# Designing a nanobody against a peptidyl-prolyl cis-trans isomerase

The target is a peptidyl-prolyl cis-trans isomerase, an enzyme that speeds rotation about the peptide bond preceding proline. The site considered here spans strands, loops and a helical segment, and it mixes nonpolar, polar and charged side chains.

Target sequence: MSENTNPIATIETTKGQMTLELWKDIAPGTVNNFTKLANEKFYDGTCFHRIMAGFMIQGGDPQTKDQSLQDLWGTGGPGHTIKAEFNERPHVRGVISMARSASPDSAGSQFFICLDNASFLDGQYTAFGTLSSGDDVLVDIGNTPVESSNSGENSKPKERIEVTSIRVS

Starting nanobody: EVKLVESGGGLVQPGGSLRLSCAASGFDFRLLRLGWYRQTPGKQRDLVADIDPLGTTKYGDSVKGRFTISRDNTKNTVYLQMNSLKPEDTAVYYCAARDVFSDDEYYWGQGTQVTVSS

Computed backbone of the complex, before any changes:
């Protein structure tokens, strides 16, 4: 019965609200880090700075609070890293997982939410939760028109999709 | 560390074709965004083509319709098929790779010379 006590993240965005069940038993360090950052308002005013249609939406860089830092968006974090907690949960639509660099233990604050199956990530990225409500909001965000980023990727949203808050209960 | 080894460059007449290959090792190939860039002396490297893990491609304007990027995840290899070559395609061509979630660090091959000349 206590199995239903997984934390619930509520992500408020300019497109609406999403809720996610966080898998504390599967990725405890990751869920604790995300919860701490969220409830300390670390994510407030960030945006989803990278949207790849048919793949994922990515956010959680504190530099995205500052539009003058656009050339650096995607490089920021909370000043620390966490260890990888790779697991058997598949990366399917609605799964939230930690972005990282090439080192497995390089995740900090940036996360992504899958728009579709991305099984090539399984076992190599820390999946730590899944969407429990707000799929229509995820659709709206994922369909945001994009333009070329500085790296030439078609992923820079033409419209700011602000994360006004994330709270975990 | 990602290691990239290019092959297939050379001398070709205008209108001819070449196929470049780039074998990658040292990282899970399926997680790599891969690309080809080219450089002439005194200029910056320009994007020729790239391909992400989902197979989505992007091309530089000057090569659209003539060049095709593809990848073979079973051989850990990315290809550039270059058709209808022009003298202005002469350059050193570099294979490039990066992690799908990192925008700030490219791994580069040593480059392969393509020369289009009569």
């Amino acid at each position: 019965m206590s199995e239903n006590t997984n934390p619930i993240a509520t992500i408020e965005t300019t497109k609406g609200q999403m809720t996610l069940e966080l898998w504390k038993d599967i990725a405890p360090g990751t869920v604790n880090n995300f919860t701490k950052l969220a409830n300390e308002k670390f994510y407030d005013g960030t945006c989803f700075h990278r949207i790849m249609a048919g793949f994922m939406i990515q956010g959680g860089d504190p530099q995205t609070k500052d539009q003058s830092l656009q050339d650096l968006w995607g490089t920021g974090g909370p000043g620390h890293t966490i260890k990888a907690e790779f697991n058997e949960r598949p990366h399917v639509r609605g799964v939230i997982s930690m972005a990282r660099s090439a080192s497995p233990d390089s995740a900090g604050s940036q996360f992504f939410i899958c728009l579709d199956n991305a099984s090539f990530l399984d076992g190599q990225y820390t999946a730590f939760g899944t969407l429990s409500s707000g799929d229509d909001v995820l659709v709206d965000i994922g369909n945001t028109p994009v333009e070329s980023s500085n790296s030439g990727e078609n992923s820079k949203p033409k419209e700011r999709i602000e994360v006004t808050s994330i709270r975990v209960s | 560390e990602v290691k990239l080894v290019e092959s297939g460059g050379g001398l070709v007449q205008p209108g001819g074709s070449l196929r470049l290959s780039c074998a990658a090792s040292g990282f899970d190939f399926r997680l790599l965004r891969l690309g080809w860039y080219r450089q002439t002396p005194g200029k910056q490297r320009d994007l020729v083509a790239d391909i992400d893990p989902l197979g989505t491609t992007k091309y530089g304007d000057s090569v659209k319709g003539r060049f095709t990027i593809s990848r073979d995840n079973t051989k850990n290899t990315v290809y550039l098929q270059m058709n209808s070559l022009k003298p202005e395609d002469t350059a050193v061509y570099y294979c490039a790779a990066r992690d799908v979630f990192s925008d700030d660090e490219y791994y580069w091959g040593q480059g392969t010379q393509v020369t289009v000349s009569s």

All structures and binding changes described here are computational predictions, not experimental observations. Residues are numbered sequentially along each chain, not by an antibody scheme, and CDR1, CDR2 and CDR3 are the binder's variable loops. Each mutant is built from, and compared with, the best design so far, called the reference.

## Ser102 to Ala, Asp103 to Glu

Q: Ser102 to Ala with Asp103 to Glu: keep or toss, binding-wise?

A: Keep; predicted binding improves, and this mutant becomes the reference. The starting design cannot be placed reliably on the target, whereas the mutant can. In CDR3, binder Ala102 rests against target Ser101, while binder Glu103 hydrogen-bonds to target His49 and Gln58 and lies against Arg50. Glutamate's extra reach may help, but neither mutation is tested alone.

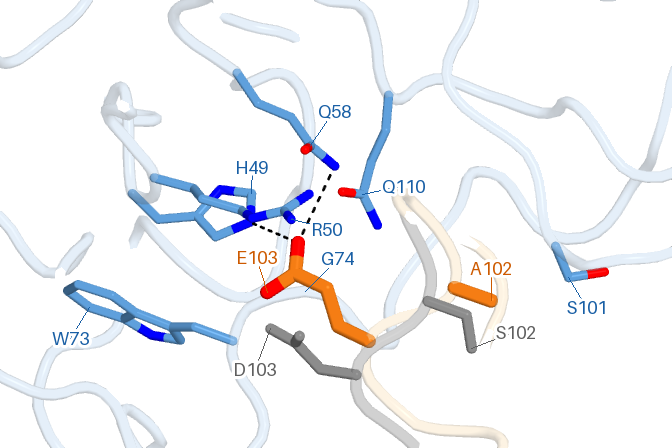
Binder Asp103 to Glu and Ser102 to Ala near target His49, Arg50, Gln58 and Ser101, with old side chains gray, new ones orange and target residues blue. These views use one predicted model apiece and draw its polar contacts as dashes; the text follows the consensus of the predictions, so the two can differ.

## Leu31 to Asn, Asp104 to Asn

Q: How does the mutant with Leu31 to Asn and Asp104 to Asn compare with the reference in affinity?

A: It is predicted to match the reference closely and is not adopted. In CDR1, binder Leu31 touches target Phe120, Leu121, Gln124 and Tyr125, of which asparagine retains only Tyr125. Binder position 104 meets target Thr75 either way. Binder Glu103 trades its hydrogen bonds for a salt bridge with target Arg50, so gains and losses may cancel.

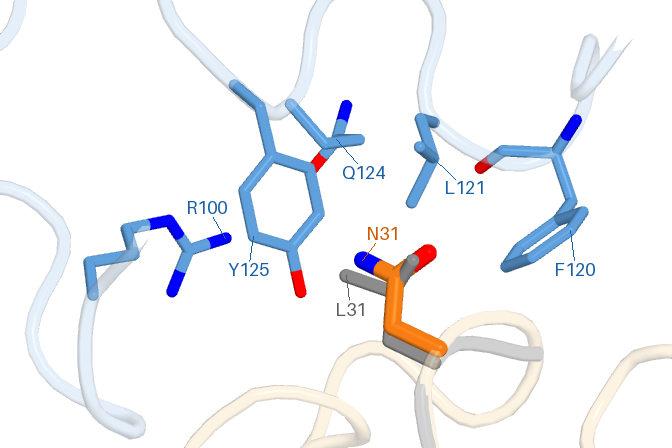
Binder Leu31 to Asn beside target Phe120, Leu121, Gln124 and Tyr125.

## Leu54 to His, Asp99 to Asn

Q: With Leu54 to His and Asp99 to Asn, does the binder become less sticky?

A: Yes, far less sticky by prediction, so the reference stands. In the reference, binder Leu54 in CDR2 lies against target Phe55 and Phe120, and binder Asp99 in CDR3 forms a salt bridge with target Arg100. The mutant has no dependable placement. Polar histidine may suit those rings poorly, but either mutation could be responsible.

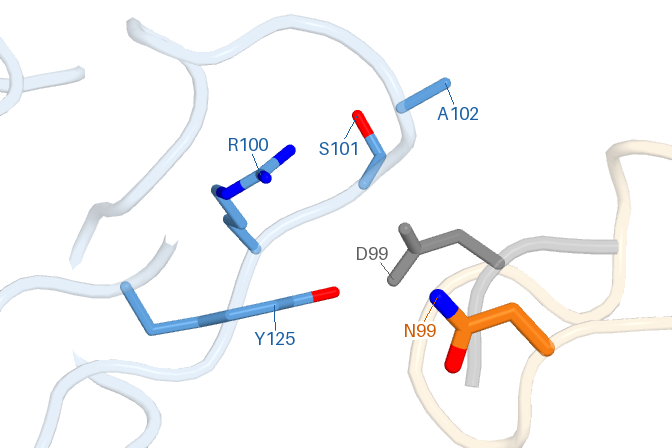
Binder Asp99 to Asn with target Arg100, Ser101, Ala102 and Tyr125.

## Asp99 to Pro

Q: Does Asp99 to Pro confer improved recognition of the target?

A: Yes, predicted recognition improves greatly, making this the reference. Binder Asp99 pairs with target Arg100, hydrogen-bonds to target Tyr125 and touches target Ser101 and Ala102. Proline keeps only the last contact, while binder Glu105 gains a hydrogen bond to the backbone of target Ala102. The contacts hardly explain so large a gain. Proline may stiffen CDR3 in a suitable shape.

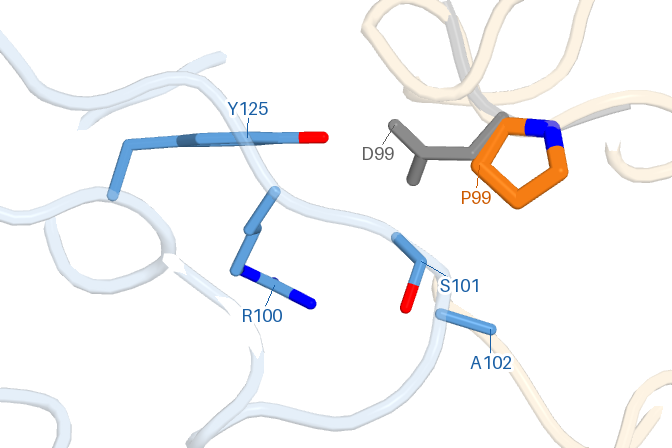
Binder Asp99 to Pro with target Arg100, Ser101, Ala102 and Tyr125.

## Leu54 to Thr, Phe101 to Tyr

Q: Does Leu54 to Thr with Phe101 to Tyr hurt or help binding?

A: It hurts predicted binding badly, and both mutations are dropped. In the reference, binder Phe101 in CDR3 sits among target Phe55, Met56, Gln58, Ala99, Phe112, Leu121 and Tyr125, a mostly hydrophobic pocket. The mutant cannot be positioned reliably. Tyrosine's hydroxyl may be costly to bury, and threonine may cover target Phe55 and Phe120 less well than leucine.

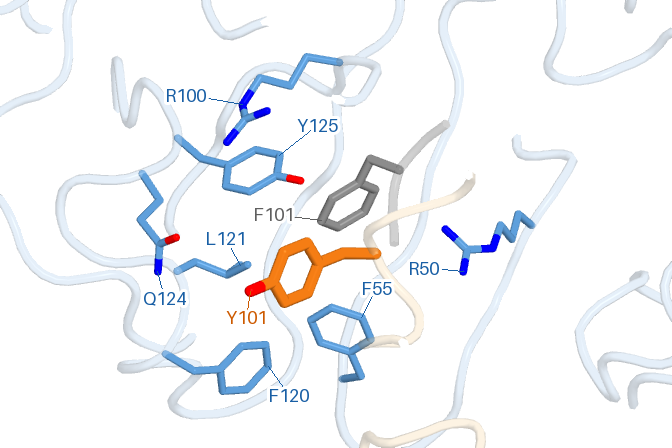
Binder Phe101 to Tyr with target Phe55, Phe120, Leu121 and Tyr125.

## Asp52 to Asn, Pro53 to Val, Asp104 to Asn

Q: Are Asp52 to Asn, Pro53 to Val and Asp104 to Asn worth making?

A: Probably, yes. A gain in binding is predicted, and all three enter the reference. In CDR2, binder Val53 reaches target Phe55 as well as Phe120, which proline already touches. Binder positions 52 and 104 still graze target Met52 and meet target Thr75, respectively.

Elsewhere, binder Arg33 and Arg98 lose salt bridges to target Glu153, while binder Arg33 gains hydrogen bonds to target Ser151 and binder Glu103 pairs with target Arg50. Broader hydrophobic contact may contribute, but the credit belongs to the set.

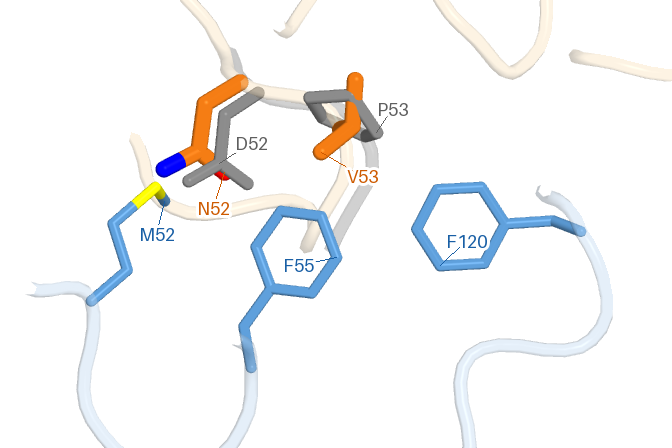
Binder Pro53 to Val and Asp52 to Asn near target Met52, Phe55 and Phe120.

## Phe101 to Trp, Glu105 to Asn

Q: Phe101 to Trp with Glu105 to Asn: keep or toss?

A: Toss; predicted binding worsens sharply, and no convincing complex emerges. In the reference, binder Phe101 occupies the pocket, while binder Glu105 only brushes target Ser101 and Ala102. Tryptophan may be too bulky for the pocket, though its effect is not isolated.

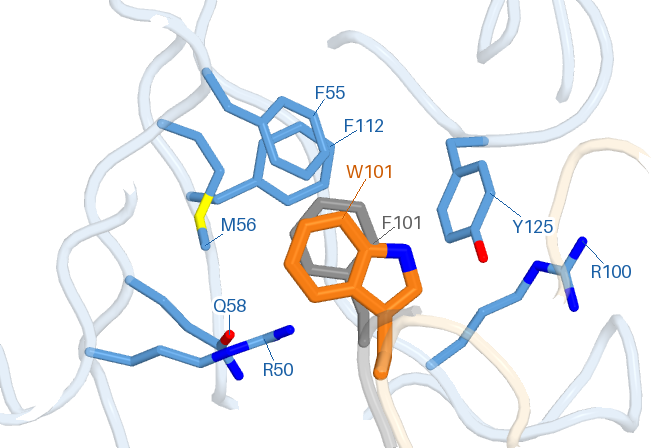
Binder Phe101 to Trp with target Phe55, Met56, Gln58, Phe112 and Tyr125.

## Ala102 to Phe

Q: How does the Ala102 to Phe mutant compare with the reference in affinity?

A: Its computed affinity is about the same, so alanine stays. Binder Ala102 touches target Ser101, and phenylalanine extends to target Ala99 and Arg100. Binder Phe101 gains a backbone hydrogen bond to target Gln58, while binder Leu31 loses target Leu121. There seems to be room for a ring, without a net benefit.

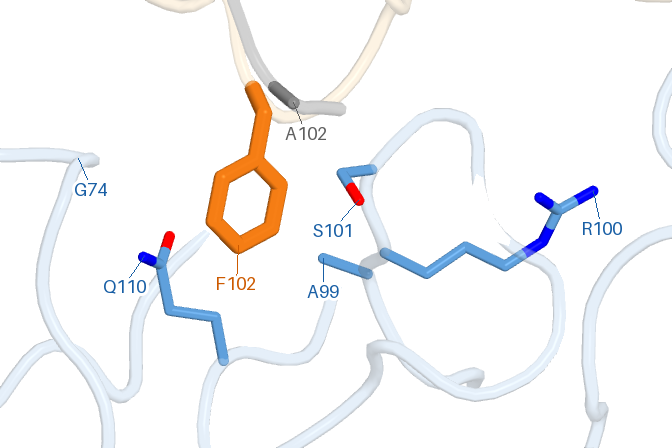
Binder Ala102 to Phe beside target Ala99, Arg100 and Ser101.

## Arg30 to Tyr, Val53 to Leu, Phe101 to Glu

Q: With Arg30 to Tyr, Val53 to Leu and Phe101 to Glu, is the binder less sticky?

A: Yes, it is predicted to be much less sticky and is discarded. In the reference, binder Arg30 in CDR1 grazes target Phe120, binder Val53 covers target Phe55 and Phe120, and binder Phe101 fills the pocket. The mutant's placement is uncertain. Burying a charge among nonpolar side chains is costly, making glutamate the likeliest of three suspects.

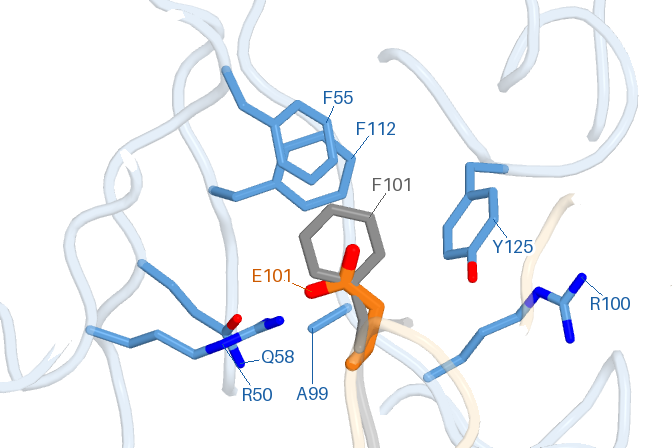
Binder Phe101 to Glu with target Phe55, Gln58, Ala99, Phe112 and Tyr125.

## Asp28 to Ser, Arg30 to Phe, Phe101 to Glu

Q: Do Asp28 to Ser, Arg30 to Phe and Phe101 to Glu improve recognition?

A: No, modelled recognition is far worse, and the reference remains. There, binder Asp28 in CDR1 hydrogen-bonds to target Gln124, and binder Arg30 skims target Phe120. Again the mutant has no reliable placement. Glutamate at binder position 101 fares badly with two sets of companions, strengthening the inference that the pocket disfavors it.

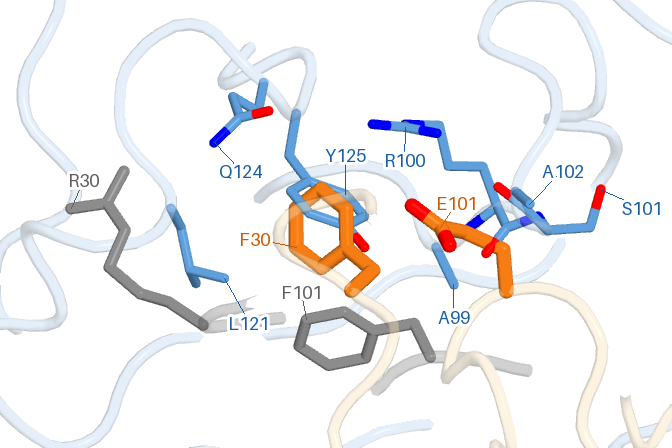
Binder Phe101 to Glu and Arg30 to Phe, overlaid on the reference's pose, with target Ala99, Leu121, Gln124 and Tyr125.

## Leu31 to Thr, Arg98 to Tyr, Glu103 to Lys

Q: Do Leu31 to Thr, Arg98 to Tyr and Glu103 to Lys hurt or help binding?

A: Neither, by prediction, so none is carried forward. Binder Thr31 retains leucine's partners except target Gln124. In CDR3, binder Tyr98 loses arginine's hydrogen bond to the backbone of target Ser151. Binder Lys103 touches target Thr75, giving up glutamate's bonds to target Arg50 and Ser151. Removing the negative charge near target Glu153 may offset those losses.

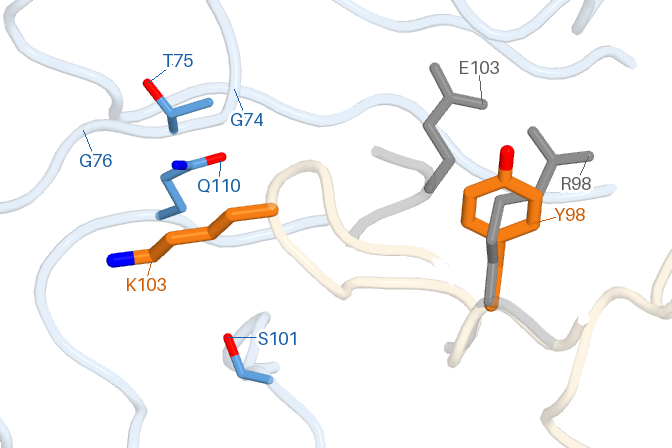
Binder Glu103 to Lys and Arg98 to Tyr, with the old binder overlaid on the new pose, near target Gly74, Thr75 and Gly76.

## Arg33 to Glu, Tyr107 to Asn

Q: Is Arg33 to Glu with Tyr107 to Asn worth it?

A: Not for binding; little change is expected, and the reference holds. Binder Arg33 in CDR1 hydrogen-bonds to target Ser151, whereas glutamate sits near the like charge of target Glu153. Binder Asn107 loses tyrosine's faint contact with target Ala102. Binder Arg98 regains its salt bridge to target Glu153, and binder Glu103 switches from target Arg50 and Ser151 to His49. This polar network appears able to rearrange.

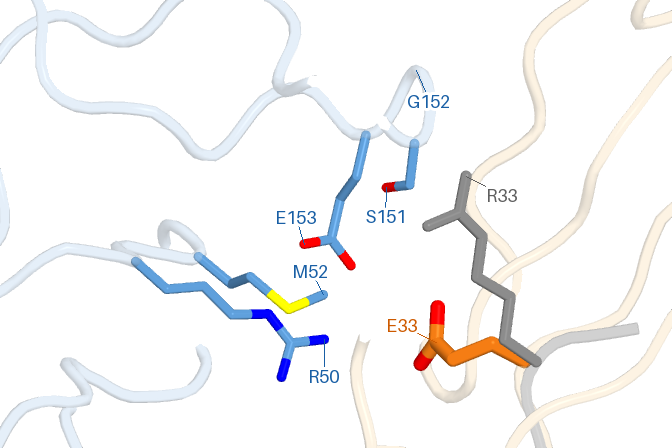
Binder Arg33 to Glu near target Arg50, Ser151 and Glu153.

## Lys58 to Ala

Q: Lys58 to Ala: keep or toss?

A: Either; predicted binding is essentially unaffected, and lysine stays. Binder Lys58 in CDR2 only skims target Ser148 and Gly152, and alanine still brushes the latter. Such marginal contacts probably contribute little.

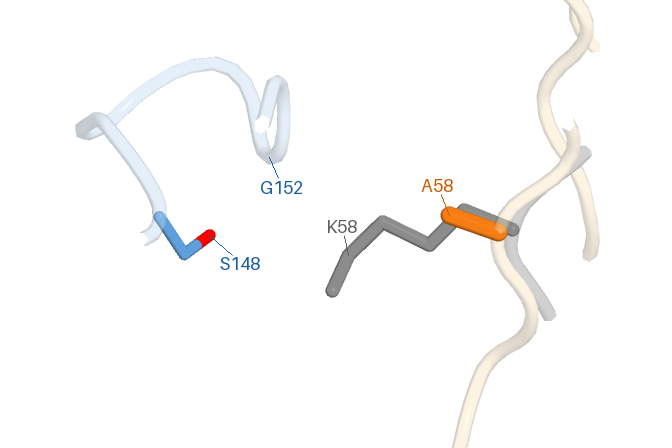
Binder Lys58 to Ala with target Ser148 and Gly152.

## Asp28 to Pro, Pro99 to Asp, Ala102 to Asn

Q: How does the mutant with Asp28 to Pro, Pro99 to Asp and Ala102 to Asn compare in affinity?

A: It is predicted to fall short of the reference and is set aside. Binder Pro28 loses the hydrogen bond to target Gln124, and binder Asn102 touches target Ser101 as alanine does. Binder Asp99 meets target Ser101 instead of Ala102, without recovering its earlier salt bridge. Binder Phe101 also loses target Phe55. The decline fits the earlier benefit of binder Pro99, although the other mutations may contribute.

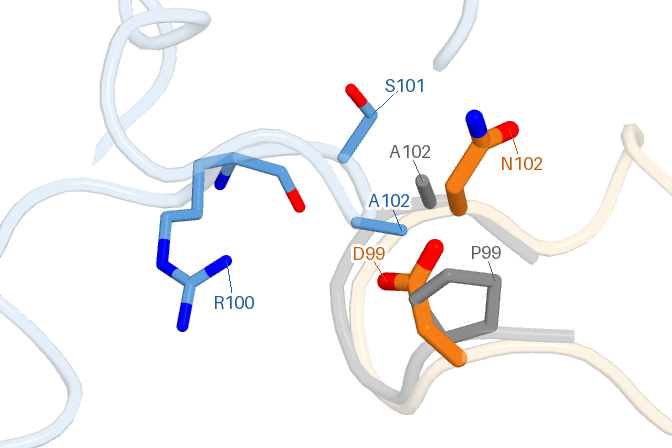
Binder Pro99 to Asp and Ala102 to Asn beside target Arg100, Ser101 and Ala102.

## Val100 to Phe

Q: Does Val100 to Phe make the binder less sticky?

A: Yes, far less sticky in the prediction, so valine stays. Binder Val100 in CDR3 contacts target Phe55 and Tyr125 and makes a backbone hydrogen bond to target Arg50. Phenylalanine keeps that bond and lies against target Arg50, Met52, Phe55 and Met56, but binder Phe101 loses target Phe55. The added ring probably disturbs its neighbor's fit in the pocket.

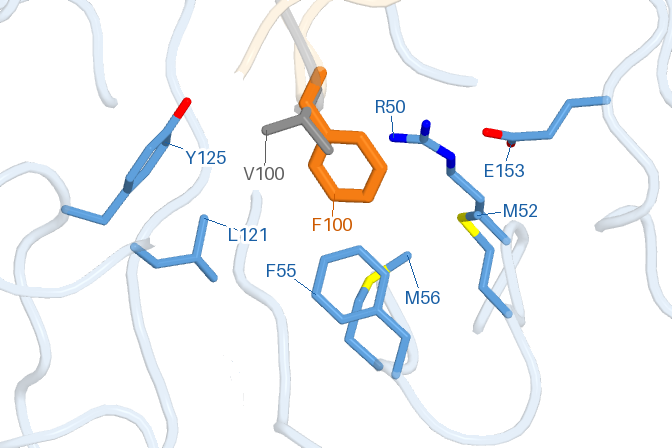
Binder Val100 to Phe with target Arg50, Met52, Phe55 and Met56.

## Asp28 to Leu, Phe29 to Ile, Leu32 to Tyr

Q: Do Asp28 to Leu, Phe29 to Ile and Leu32 to Tyr improve recognition?

A: Yes, predicted recognition improves, and this CDR1 mutant becomes the reference. Binder Leu28 leans on target Gln124 in place of aspartate's hydrogen bond. Binder position 29 has no lasting contact either way, and binder Tyr32 adds a light touch on target Ala102. Binder Arg30 gains a hydrogen bond to the backbone of target Phe120, while binder Phe27 loses target Ala102. The loop may settle differently, but no single mutation can be credited.

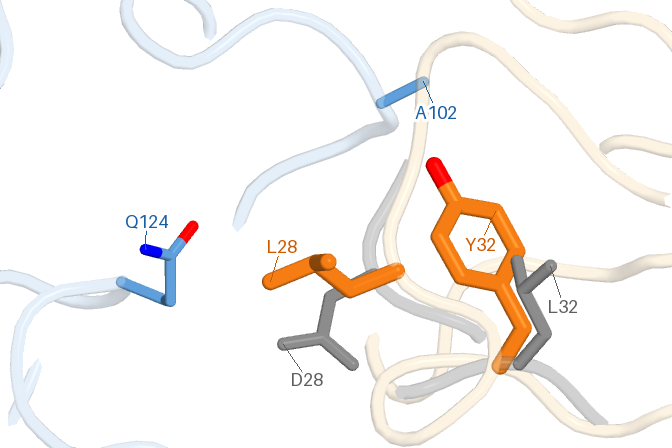
Binder Asp28 to Leu and Leu32 to Tyr with target Ala102 and Gln124.

## Tyr32 to Thr

Q: Does Tyr32 to Thr hurt or help binding?

A: Neither; computed binding is about the same, and tyrosine stays. Binder Thr32 loses the light touch on target Ala102, suggesting that the preceding gain does not depend on tyrosine's ring.

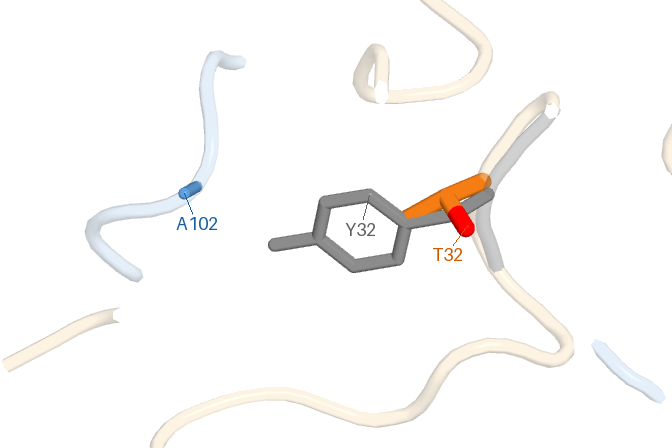
Binder Tyr32 to Thr beside target Ala102.

## The resulting design

The best design overall combines Asp28 to Leu, Phe29 to Ile, Leu32 to Tyr, Asp52 to Asn, Pro53 to Val, Asp99 to Pro, Ser102 to Ala, Asp103 to Glu and Asp104 to Asn. It is predicted to bind far better than the start, with a confidently modelled interface.

Final sequence: EVKLVESGGGLVQPGGSLRLSCAASGFLIRLYRLGWYRQTPGKQRDLVADINVLGTTKYGDSVKGRFTISRDNTKNTVYLQMNSLKPEDTAVYYCAARPVFAENEYYWGQGTQVTVSS

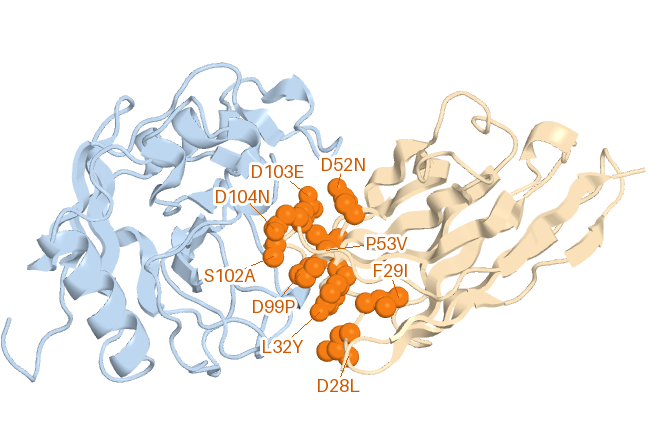
The whole final complex, with the target pale blue, the binder pale orange and side chains that differ from the start as orange spheres.

## What this target wants from a binder

The predictions favor an interface centered on CDR3. Binder Phe101 fills the hydrophobic pocket, compact Val100 sits beside it, and Pro99 probably steadies the loop. They also favor designs with aliphatic residues at binder positions 53 and 54, by target Phe55 and Phe120, and a CDR1 in which binder Leu28, Arg30 and Leu31 meet the target's Phe120 to Tyr125 stretch.

Binder positions 31, 32, 33, 58, 98, 102, 103 and 107 each tolerate some substitution, and individual salt bridges appear expendable.

The predictions argue against phenylalanine at binder position 100 and aspartate at 99. Every mutant that replaces binder Phe101 with a larger, hydroxylated or charged side chain, or binder Leu54 with a polar one, also fares far worse. Those mutations never occur alone, but the pattern favors leaving both residues in place.